# Fitting an antibody to a phage head-tail adaptor

How can one protein surface complement greasy side chains, aromatic rings and charges of both signs at once? Covering nonpolar groups frees ordered water, but burying a charge is costly unless a partner replaces the water it loses. This site, a patchwork of helices, strands and loops on a phage head-tail adaptor from Mahella australiensis, poses both problems.

Target sequence: MYWVVKAMDAIDAMIAATNNLIAENPSKISIHRTEYIEDENGGRKKVEITLPPFSGRLVPSAAKPQMVRDEAGGLVRASWTLIAPPEADIRVGSDVEDTFIVNGQTFKVVGVIYRKWHDQAYAIHAEAEVML

Starting antibody Fv: VH: DVQLQESGPSLVKPSQTLSLTCSVTGDSSSNYDWSWIRKFPGNRLEYMGYVYFYGVTAYNPSLKSRISITRDTSKNQYYLDLNSVTTEDTATYYCANEGLDYWGQGTLVTVSA VL: DIVLTQSPATLSVTPGNSVSLSCRASQSVKNILHWYQQKSHESPRLLIKFANKLESGIPSRFSGSGSGTDFTLSINSVETEDFGMYFCQQEYQLISTFGGGTKLEIK

Predicted complex (target, then binder):
Amino acid sequence: MYWVVKAMDAIDAMIAATNNLIAENPSKISIHRTEYIEDENGGRKKVEITLPPFSGRLVPSAAKPQMVRDEAGGLVRASWTLIAPPEADIRVGSDVEDTFIVNGQTFKVVGVIYRKWHDQAYAIHAEAEVML
Amino acid sequence: DVQLQESGPSLVKPSQTLSLTCSVTGDSSSNYDWSWIRKFPGNRLEYMGYVYFYGVTAYNPSLKSRISITRDTSKNQYYLDLNSVTTEDTATYYCANEGLDYWGQGTLVTVSA
Amino acid sequence: DIVLTQSPATLSVTPGNSVSLSCRASQSVKNILHWYQQKSHESPRLLIKFANKLESGIPSRFSGSGSGTDFTLSINSVETEDFGMYFCQQEYQLISTFGGGTKLEIK
């Protein structure tokens, strides 16, 4: 695709590079979202939804190379980065919890970084931690 | 607050490899993409290339056989290697973010026997 | 590769007068053309992106116009601080190119 990159706008080339990178080792990601919203009496209620799936790539976090023990006593990497296309709906906040499952392991989203070129996003890096 | 700083030798002999470092302070390097640009005597600017997250690179075709841009995410540093330099590679070298909004101060490299 | 031709190479102006600097692309770059100022011993400074969008903190006397192959940077009522080099840059291609520059100098 190198010649295709030369024929495209720079932002489109960056988005294509993100999608090609994901396609090298993809996972099907379905975000399970738990959030609290205000009810009509001023209280709050818990809402759980599962969002439509997208293709992402889960890689070890370069900034946080920690190992932890799971319940079976095995060593696992605690911190991961989920690489996602820029249109994916992934959130973090005090009133929201996004989780997802890859190969039977549940991950909690703990940070969301948009990779941008002149204020246009071309990738999402979601920092995730293994839930034991 | 993000700051960029170029470092490396100011004088390089012909046929050697020019090696420069861009150091980024004040933020995490794992989430940034960085470019190298040079300005020749006579005020001509040349975009040399960049390193994308995951180590994906794009290089100016005029430099493709001689240039390598790499990164060390743990050190928040980005590197330029330019092989087989000649006096025509004498220039001020800048690192900048991918969108060229922020530039380092630049470092003059002279290639001379 | 896309060649950007800037004209004139040097432009002499008395402060208070207005000027226009030209950048012509060898093929269409749509609106993906940016303008930079570089004063002596400084790094380039982004003035205008996407042909006509003024960067934050840049004086309103600067403006840009054009699309496709023909682009203009305009400076209304030039001030003494405006003298220096001006470069256009296309980012339509991933490996971008710069124009040869226009030197704006006092008449």
């Amino acid at each position: 695709m190198y010649w295709v990159v030369k024929a495209m706008d720079a932002i489109d080339a960056m988005i294509a590079a993100t999608n090609n990178l994901i396609a090298e080792n993809p996972s099907k990601i379905s975000i399970h979202r738990t959030e609290y919203i205000e009810d009509e009496n001023g209280g709050r209620k818990k809402v759980e939804i599962t969002l439509p799936p997208f293709s992402g790539r889960l890689v070890p976090s370069a900034a946080k190379p920690q190992m932890v023990r799971d319940e079976a006593g095995g060593l696992v990497r605690a911190s991961w980065t989920l690489i996602a296309p820029p249109e994916a709906d992934i959130r973090v906040g005090s009133d929201v919890e996004d989780t997802f499952i890859v190969n039977g392991q549940t991950f909690k989203v703990v940070g969301v970084i948009y990779r941008k070129w002149h204020d246009q996003a071309y990738a999402i890096h979601a920092e995730a931690e293994v839930m034991l | 607050d993000v700051q960029l700083q170029e470092s490396g030798p100011s004088l390089v002999k012909p046929s050697q490899t020019l090696s420069l470092t861009c150091s980024v302070t004040g933020d995490s390097s794992s989430n940034y993409d960085w470019s190298w640009i040079r300005k020749f005597p006579g005020n001509r600017l040349e975009y040399m290339g960049y390193v994308y997250f995951y180590g994906v690179t794009a290089y100016n075709p005029s430099l493709k056989s001689r240039i390598s841009i790499t990164r060390d995410t743990s050190k928040n540093q980005y590197y330029l290697d330019l092989n087989s330099v000649t006096t025509e590679d004498t220039a001020t070298y800048y690192c900048a973010n991918e969108g060229l909004d922020y530039w380092g101060q630049g470092t003059l490299v002279t290639v001379s026997a | 590769d896309i060649v950007l031709t800037q004209s004139p190479a040097t432009l002499s102006v008395t402060p208070g007068n207005s000027v226009s600097l030209s950048c012509r692309a060898s093929q269409s770059v749509k609106n993906i053309l940016h303008w930079y100022q570089q004063k002596s011993h400084e790094s380039p400074r982004l003035l205008i992106k996407f042909a006509n969008k003024l960067e934050s903190g840049i004086p309103s006397r600067f403006s840009g116009s054009g699309s496709g192959t023909d682009f203009t940077l305009s400076i209304n009522s030039v001030e003494t601080e405006d003298f220096g080099m001006y470069f256009c840059q296309q980012e339509y291609q991933l490996i971008s190119t710069f124009g040869g520059g226009t030197k704006l100098e006092i008449k």

All structures and outcomes here are model predictions, untested by experiment. Numbering runs sequentially along each chain, not by an antibody scheme. Residues marked heavy or light belong to the antibody, whose loops are called CDRs. Each trial edits the running best, initially the starting design, which has no reliable pose on the target.

## Trial 1

Q: What does heavy Phe53Tyr do?

A: It is predicted to weaken binding. The edit adds a hydroxyl to a CDR-H2 ring, but neither version docks convincingly, so no contact explains the decline. The starting design remains the running best.

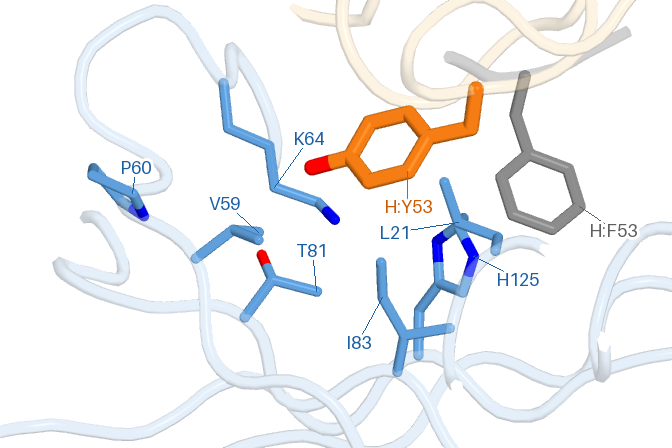
Heavy Phe53Tyr near target Leu21, Ile83 and His125, with the old side chain gray, the new one orange and target residues blue. Dashes in these pictures mark polar contacts in a single prediction; the description keeps to bonds found in a majority of the models.

## Trial 2

Q: How does light Tyr92Ile fare?

A: Predicted affinity rises, and the edit is kept. A definite pose emerges in which this CDR-L3 isoleucine rests against target Asp9 and forms a backbone-to-backbone hydrogen bond with target Ala10. That bond needs no particular side chain, so the smaller residue may simply let the backbones approach.

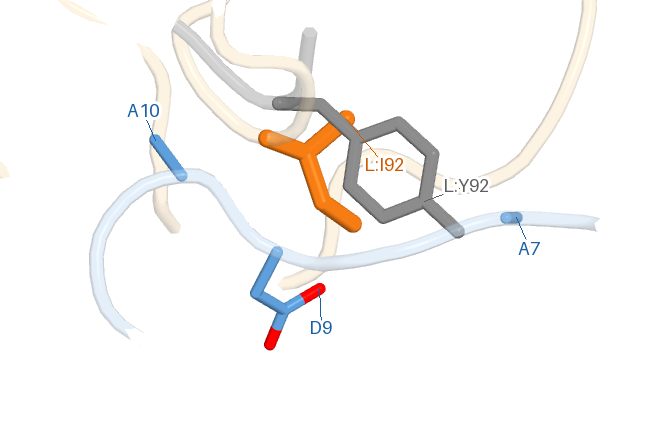
Light Tyr92Ile with target Ala7, Asp9 and Ala10.

## Trial 3

Q: What follows from heavy Asn31Asp?

A: The modelled interaction is about unchanged. In CDR-H1, asparagine only grazes target Ile113 and Arg115. Aspartate makes a backbone hydrogen bond to that arginine, but its new charge forms no salt bridge. The running best keeps asparagine.

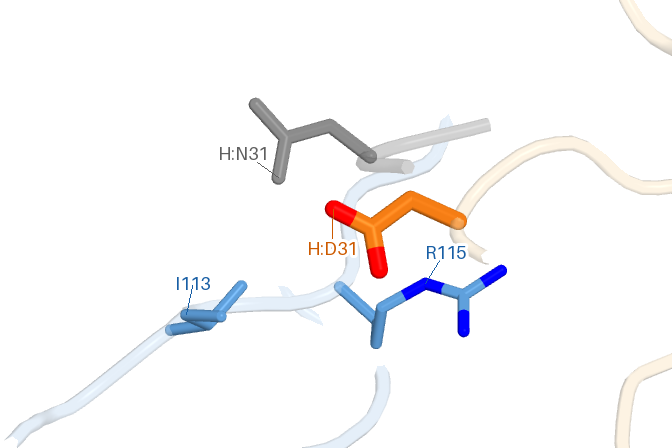
Heavy Asn31Asp beside target Ile113 and Arg115.

## Trial 4

Q: What is the effect of heavy Asp33Trp + light Lys30Phe?

A: Predicted affinity falls sharply, and both edits are dropped. Heavy Asp33, in CDR-H1, forms a salt bridge with target Arg115 and a hydrogen bond to target Tyr122. Light Lys30, in CDR-L1, pairs with target Asp9. Neutral rings can replace neither salt bridge, and the variant has no dependable pose. Either edit, or both, could be responsible.

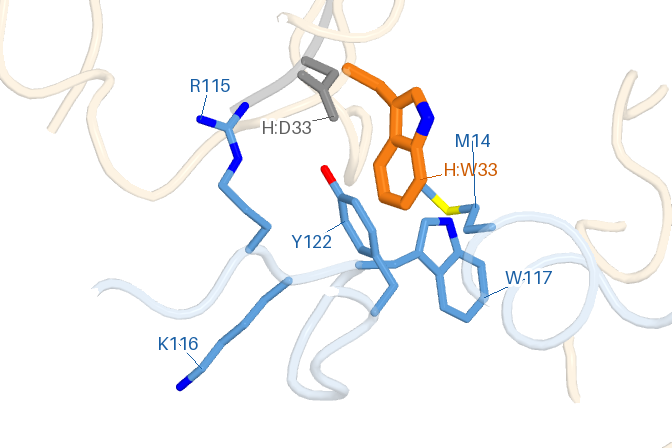
Heavy Asp33Trp, laid onto the earlier design's pose, near target Met14, Arg115 and Tyr122.

## Trial 5

Q: How does the design respond to heavy Tyr50Ser?

A: The edit is predicted to be tolerated, without advantage. This CDR-H2 tyrosine just brushes target Met14, and serine makes no lasting contact. The pose shifts: heavy Tyr52 leaves target Ala17, heavy Phe53 leaves target Leu21, and heavy Tyr54 trades target Val59 for Tyr122. The ring seems to influence how the loop sits more than the predicted affinity. The edit is not kept.

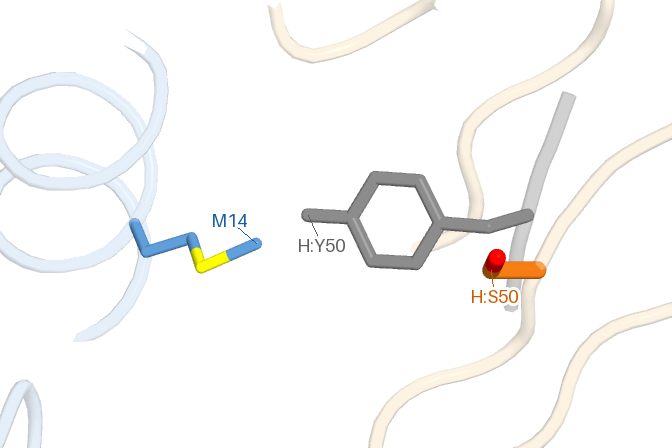
Heavy Tyr50Ser with target Met14.

## Trial 6

Q: What happens with light Glu91Tyr?

A: The modelled interaction gets weaker, so glutamate stays. From CDR-L3 it lies against target Trp117 and hydrogen-bonds to target His118. With tyrosine, no clear pose is found. A bulky, neutral ring probably cannot reproduce the carboxylate's hydrogen-bonding geometry.

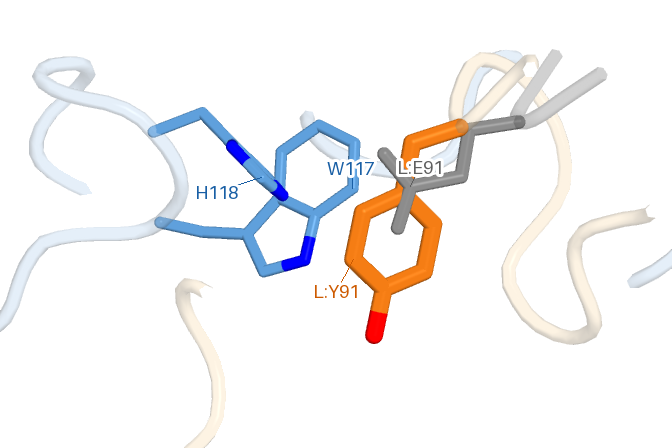
Light Glu91Tyr beside target Trp117 and His118.

## Trial 7

Q: What comes of heavy Ser30Phe + heavy Tyr52Phe + light Phe50Tyr + light Ile92Val?

A: The combination is predicted to be damaging and is discarded. In the running best, heavy Ser30 (CDR-H1) makes a backbone hydrogen bond to target Arg115. Heavy Tyr52 (CDR-H2) hydrogen-bonds to target Thr18 and the Met14 backbone while touching target Ala17 and Tyr122. Light Phe50 (CDR-L2) covers target Trp117 and His118, and light Ile92 meets target Asp9 and Ala10.

The variant lacks a reliable pose. With four contacting residues changed together, no single edit can be blamed.

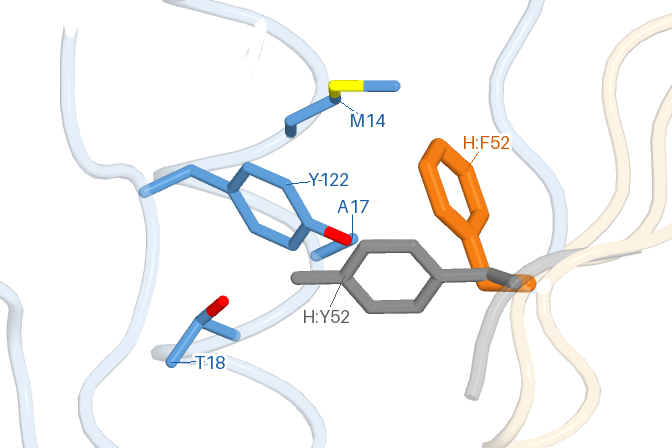
Heavy Tyr52Phe with target Met14, Ala17, Thr18 and Tyr122.

## Trial 8

Q: Where does heavy Asp33Glu lead?

A: It is predicted to weaken binding, and aspartate is retained. Glutamate keeps the charge but adds a methylene group, and the pose becomes uncertain. Reaching target Arg115 and Tyr122 together apparently depends on length as well as charge.

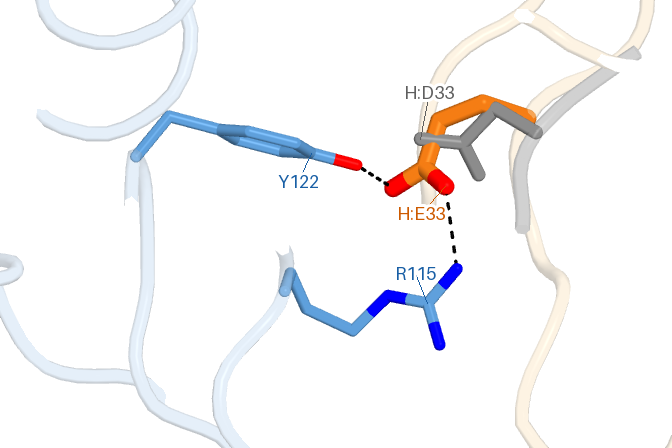
Heavy Asp33Glu near target Arg115 and Tyr122.

## Trial 9

Q: What does heavy Asp33Leu + heavy Val56Tyr do?

A: The pair is predicted to be severely damaging, and neither edit is kept. Leucine branches like aspartate but cannot make its polar bonds to target Arg115 and Tyr122. Tyrosine enlarges a CDR-H2 residue that only skims target Leu21. No convincing pose remains. Losing the aspartate is a plausible cause, given trial 8, though the tyrosine may contribute.

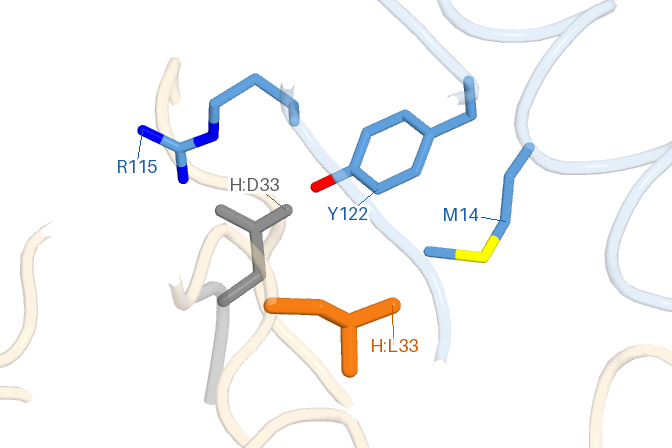
Heavy Asp33Leu, laid onto the earlier design's pose, with target Met14, Arg115 and Tyr122.

## Trial 10

Q: How does heavy Glu98Asp fare?

A: Predicted affinity holds roughly level, and the running best stands. Both acids sit in CDR-H3 in glancing contact with target Lys116 and Trp117, and aspartate also brushes target Tyr122. Neither forms a salt bridge with the lysine, which may be why length matters little here.

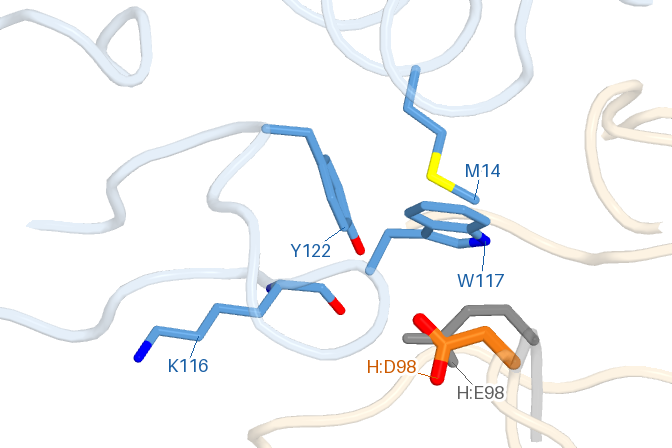
Heavy Glu98Asp among target Met14, Lys116, Trp117 and Tyr122.

## Trial 11

Q: What follows from heavy Gly55Arg + heavy Gly99Ser?

A: The modelled interaction gets stronger, and both edits are carried forward. Heavy position 55, in CDR-H2, has no steady contact before or after, although neighbouring heavy Val56 now settles against target Leu21. In CDR-H3, heavy Ser99 lightly touches target Trp117 and His118, where glycine grazes only the histidine. Replacing glycines may stiffen the loops, but these modest contacts do not show which edit helps.

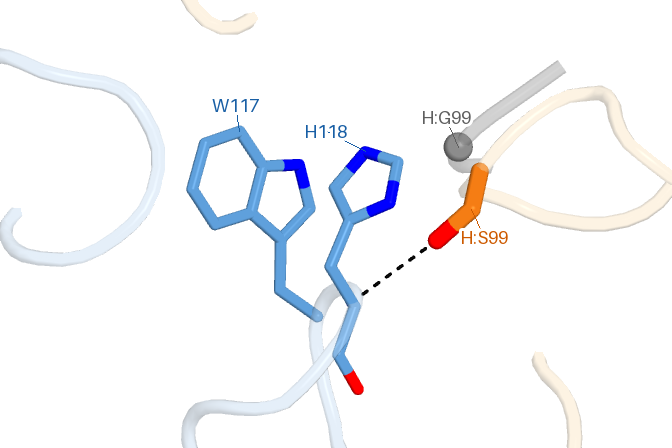
Heavy Gly99Ser beside target Trp117 and His118.

## Trial 12

Q: What is the effect of heavy Ser30Phe + heavy Phe53His + heavy Tyr54Glu + heavy Glu98Leu?

A: The set is predicted to be advantageous and becomes the running best. Heavy Phe53 rests on target Ile83 and His125. Its replacement, histidine, is a ring that can also hydrogen-bond: it does so with target Thr18 and His125 while packing against them and target Leu21 and Tyr122.

Heavy Glu54 turns an idle CDR-H2 position into another salt bridge with target Arg115. Heavy Leu98 keeps the glutamate's current contact with target Met14 and adds Trp117, both suitable neighbours for a nonpolar chain. Heavy Phe30 gives up serine's backbone bond and only skims target Ala63 and Arg115. The gain belongs to the group, since no edit is isolated.

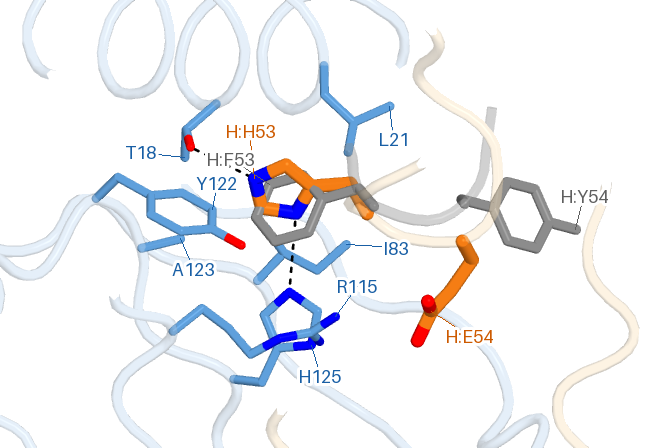
Heavy Phe53His + heavy Tyr54Glu with target Thr18, Leu21, Arg115, Tyr122 and His125.

## Trial 13

Q: What happens with heavy Tyr52Leu?

A: Predicted affinity rises, and leucine is adopted. By now the tyrosine packs against target Met14 and Ala17 without its earlier hydrogen bonds. Leucine keeps Met14 and reaches target Tyr122, although light Leu94 loses touch with target Ala10. A compact nonpolar chain may fit better than a ring with an unused hydroxyl.

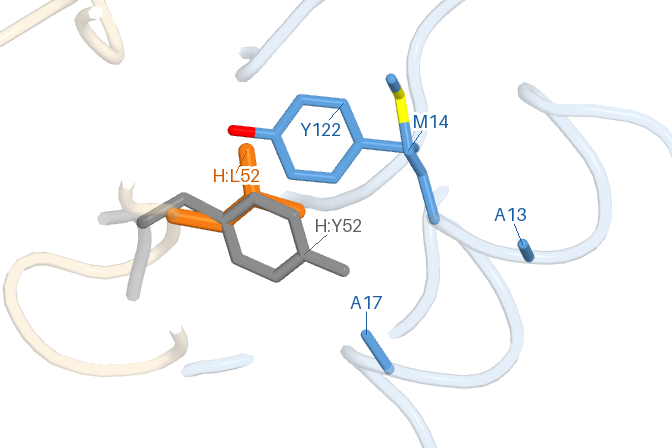
Heavy Tyr52Leu near target Met14, Ala17 and Tyr122.

## Trial 14

Q: What does heavy Asn31Asp do in the current running best?

A: Here it is predicted to strengthen binding, and it is kept. Both residues lie against target Ile113. Elsewhere, heavy Asp33 gains packing against target Arg115, while heavy Arg55 loses a salt bridge with target Glu24. Extra negative charge near Arg115 may help, though the contacts do not settle why. Compared with trial 3, the result shows that an edit's value can depend on its surroundings.

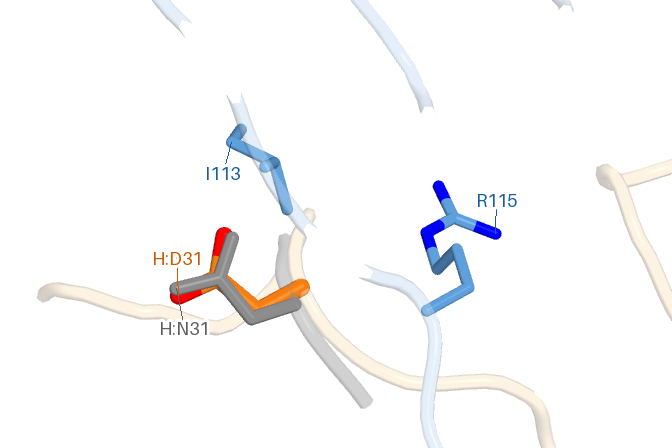
Heavy Asn31Asp with target Ile113 and Arg115.

## Trial 15

Q: What comes of heavy Leu98Ile + light Phe50Met?

A: The pair is predicted to be advantageous, and both edits stay. Heavy Ile98 packs against target Met14, whereas leucine at this stage touches target Trp117 and Tyr122. Light Met50 preserves phenylalanine's contacts with target Trp117 and His118. Light Lys49, in the framework, gains a salt bridge with target Asp119, while heavy Leu52 leaves target Tyr122. Flexible methionine may make room for that bridge, but the two edits cannot be separated.

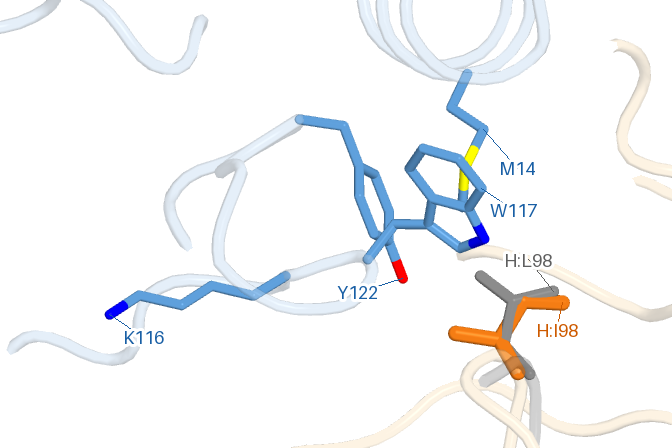
Heavy Leu98Ile among target Met14, Lys116, Trp117 and Tyr122.

## Trial 16

Q: How does the design respond to heavy His53Ser?

A: The modelled interaction gets much weaker, so histidine stays. Serine hydrogen-bonds to target Arg115 but abandons the ring's contacts with target Thr18, Leu21, Tyr122 and His125. CDR-H1 loosens too: heavy Phe30 loses target Ala62 and its backbone bond to Arg115, and heavy Asp31 leaves target Ile113. Heavy Ile98 picks up target Trp117, evidently too little to compensate. Serine seems too small to bridge the target's helix and strand.

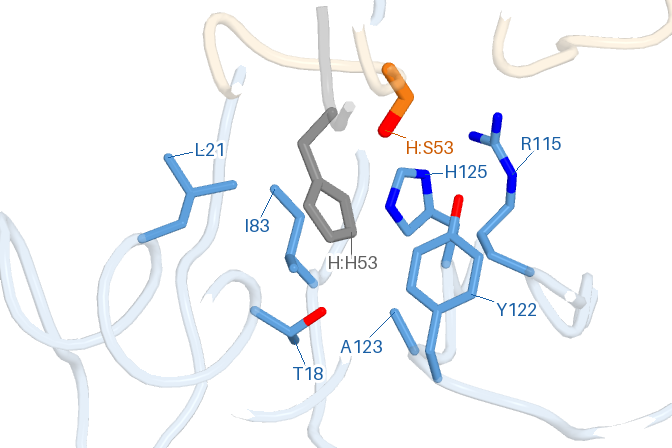
Heavy His53Ser with target Thr18, Leu21, Arg115, Tyr122 and His125.

## Trial 17

Q: Where does light Glu91Gly lead?

A: Predicted affinity falls steeply, and the edit is rejected. Glutamate now hydrogen-bonds to target Trp117 and His118 and lies against the tryptophan. Glycine removes that side chain, and the pose becomes unreliable. Together with trial 6, this suggests that the position needs well-placed hydrogen-bond acceptors.

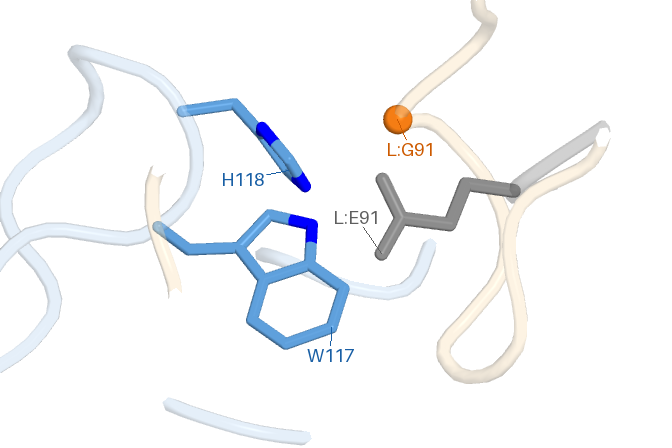
Light Glu91Gly beside target Trp117 and His118.

## The best design

The design from trial 15 is the overall best, with a confidently modelled interface and far stronger predicted binding than the start. It carries heavy Ser30Phe + Asn31Asp + Tyr52Leu + Phe53His + Tyr54Glu + Gly55Arg + Glu98Ile + Gly99Ser, and light Phe50Met + Tyr92Ile.

Final sequence: VH: DVQLQESGPSLVKPSQTLSLTCSVTGDSSFDYDWSWIRKFPGNRLEYMGYVLHERVTAYNPSLKSRISITRDTSKNQYYLDLNSVTTEDTATYYCANISLDYWGQGTLVTVSA VL: DIVLTQSPATLSVTPGNSVSLSCRASQSVKNILHWYQQKSHESPRLLIKMANKLESGIPSRFSGSGSGTDFTLSINSVETEDFGMYFCQQEIQLISTFGGGTKLEIK

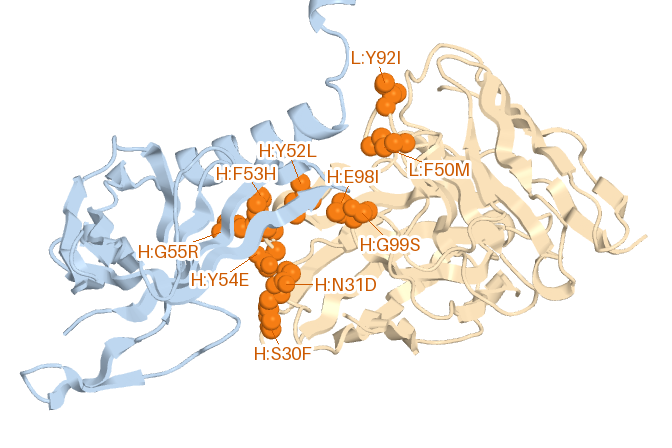
The final complex, with the target pale blue, the binder pale orange and side chains that differ from the start as orange spheres.

## What this target wants

The predictions favor acidic side chains around target Arg115: aspartate specifically at heavy 33, supported by heavy Glu54 and Asp31. At heavy 53 they favor histidine, which both packs and hydrogen-bonds between target Thr18 and His125. Target Met14 suits the aliphatic side chains of heavy Leu52, heavy Ile98 and light Leu94.

Around target Trp117 and His118, the models favor glutamate at light 91, with nonpolar cover from light Met50. Isoleucine at light 92 accommodates a backbone bond to target Ala10, and lysines at light 30 and 49 meet target Asp9 and Asp119.

The predictions argue against lengthening or neutralizing heavy Asp33, shrinking heavy His53 to serine, or exchanging light Glu91 for tyrosine or glycine. Edits tested only in groups remain less certain, and any edit may behave differently once its neighbours change.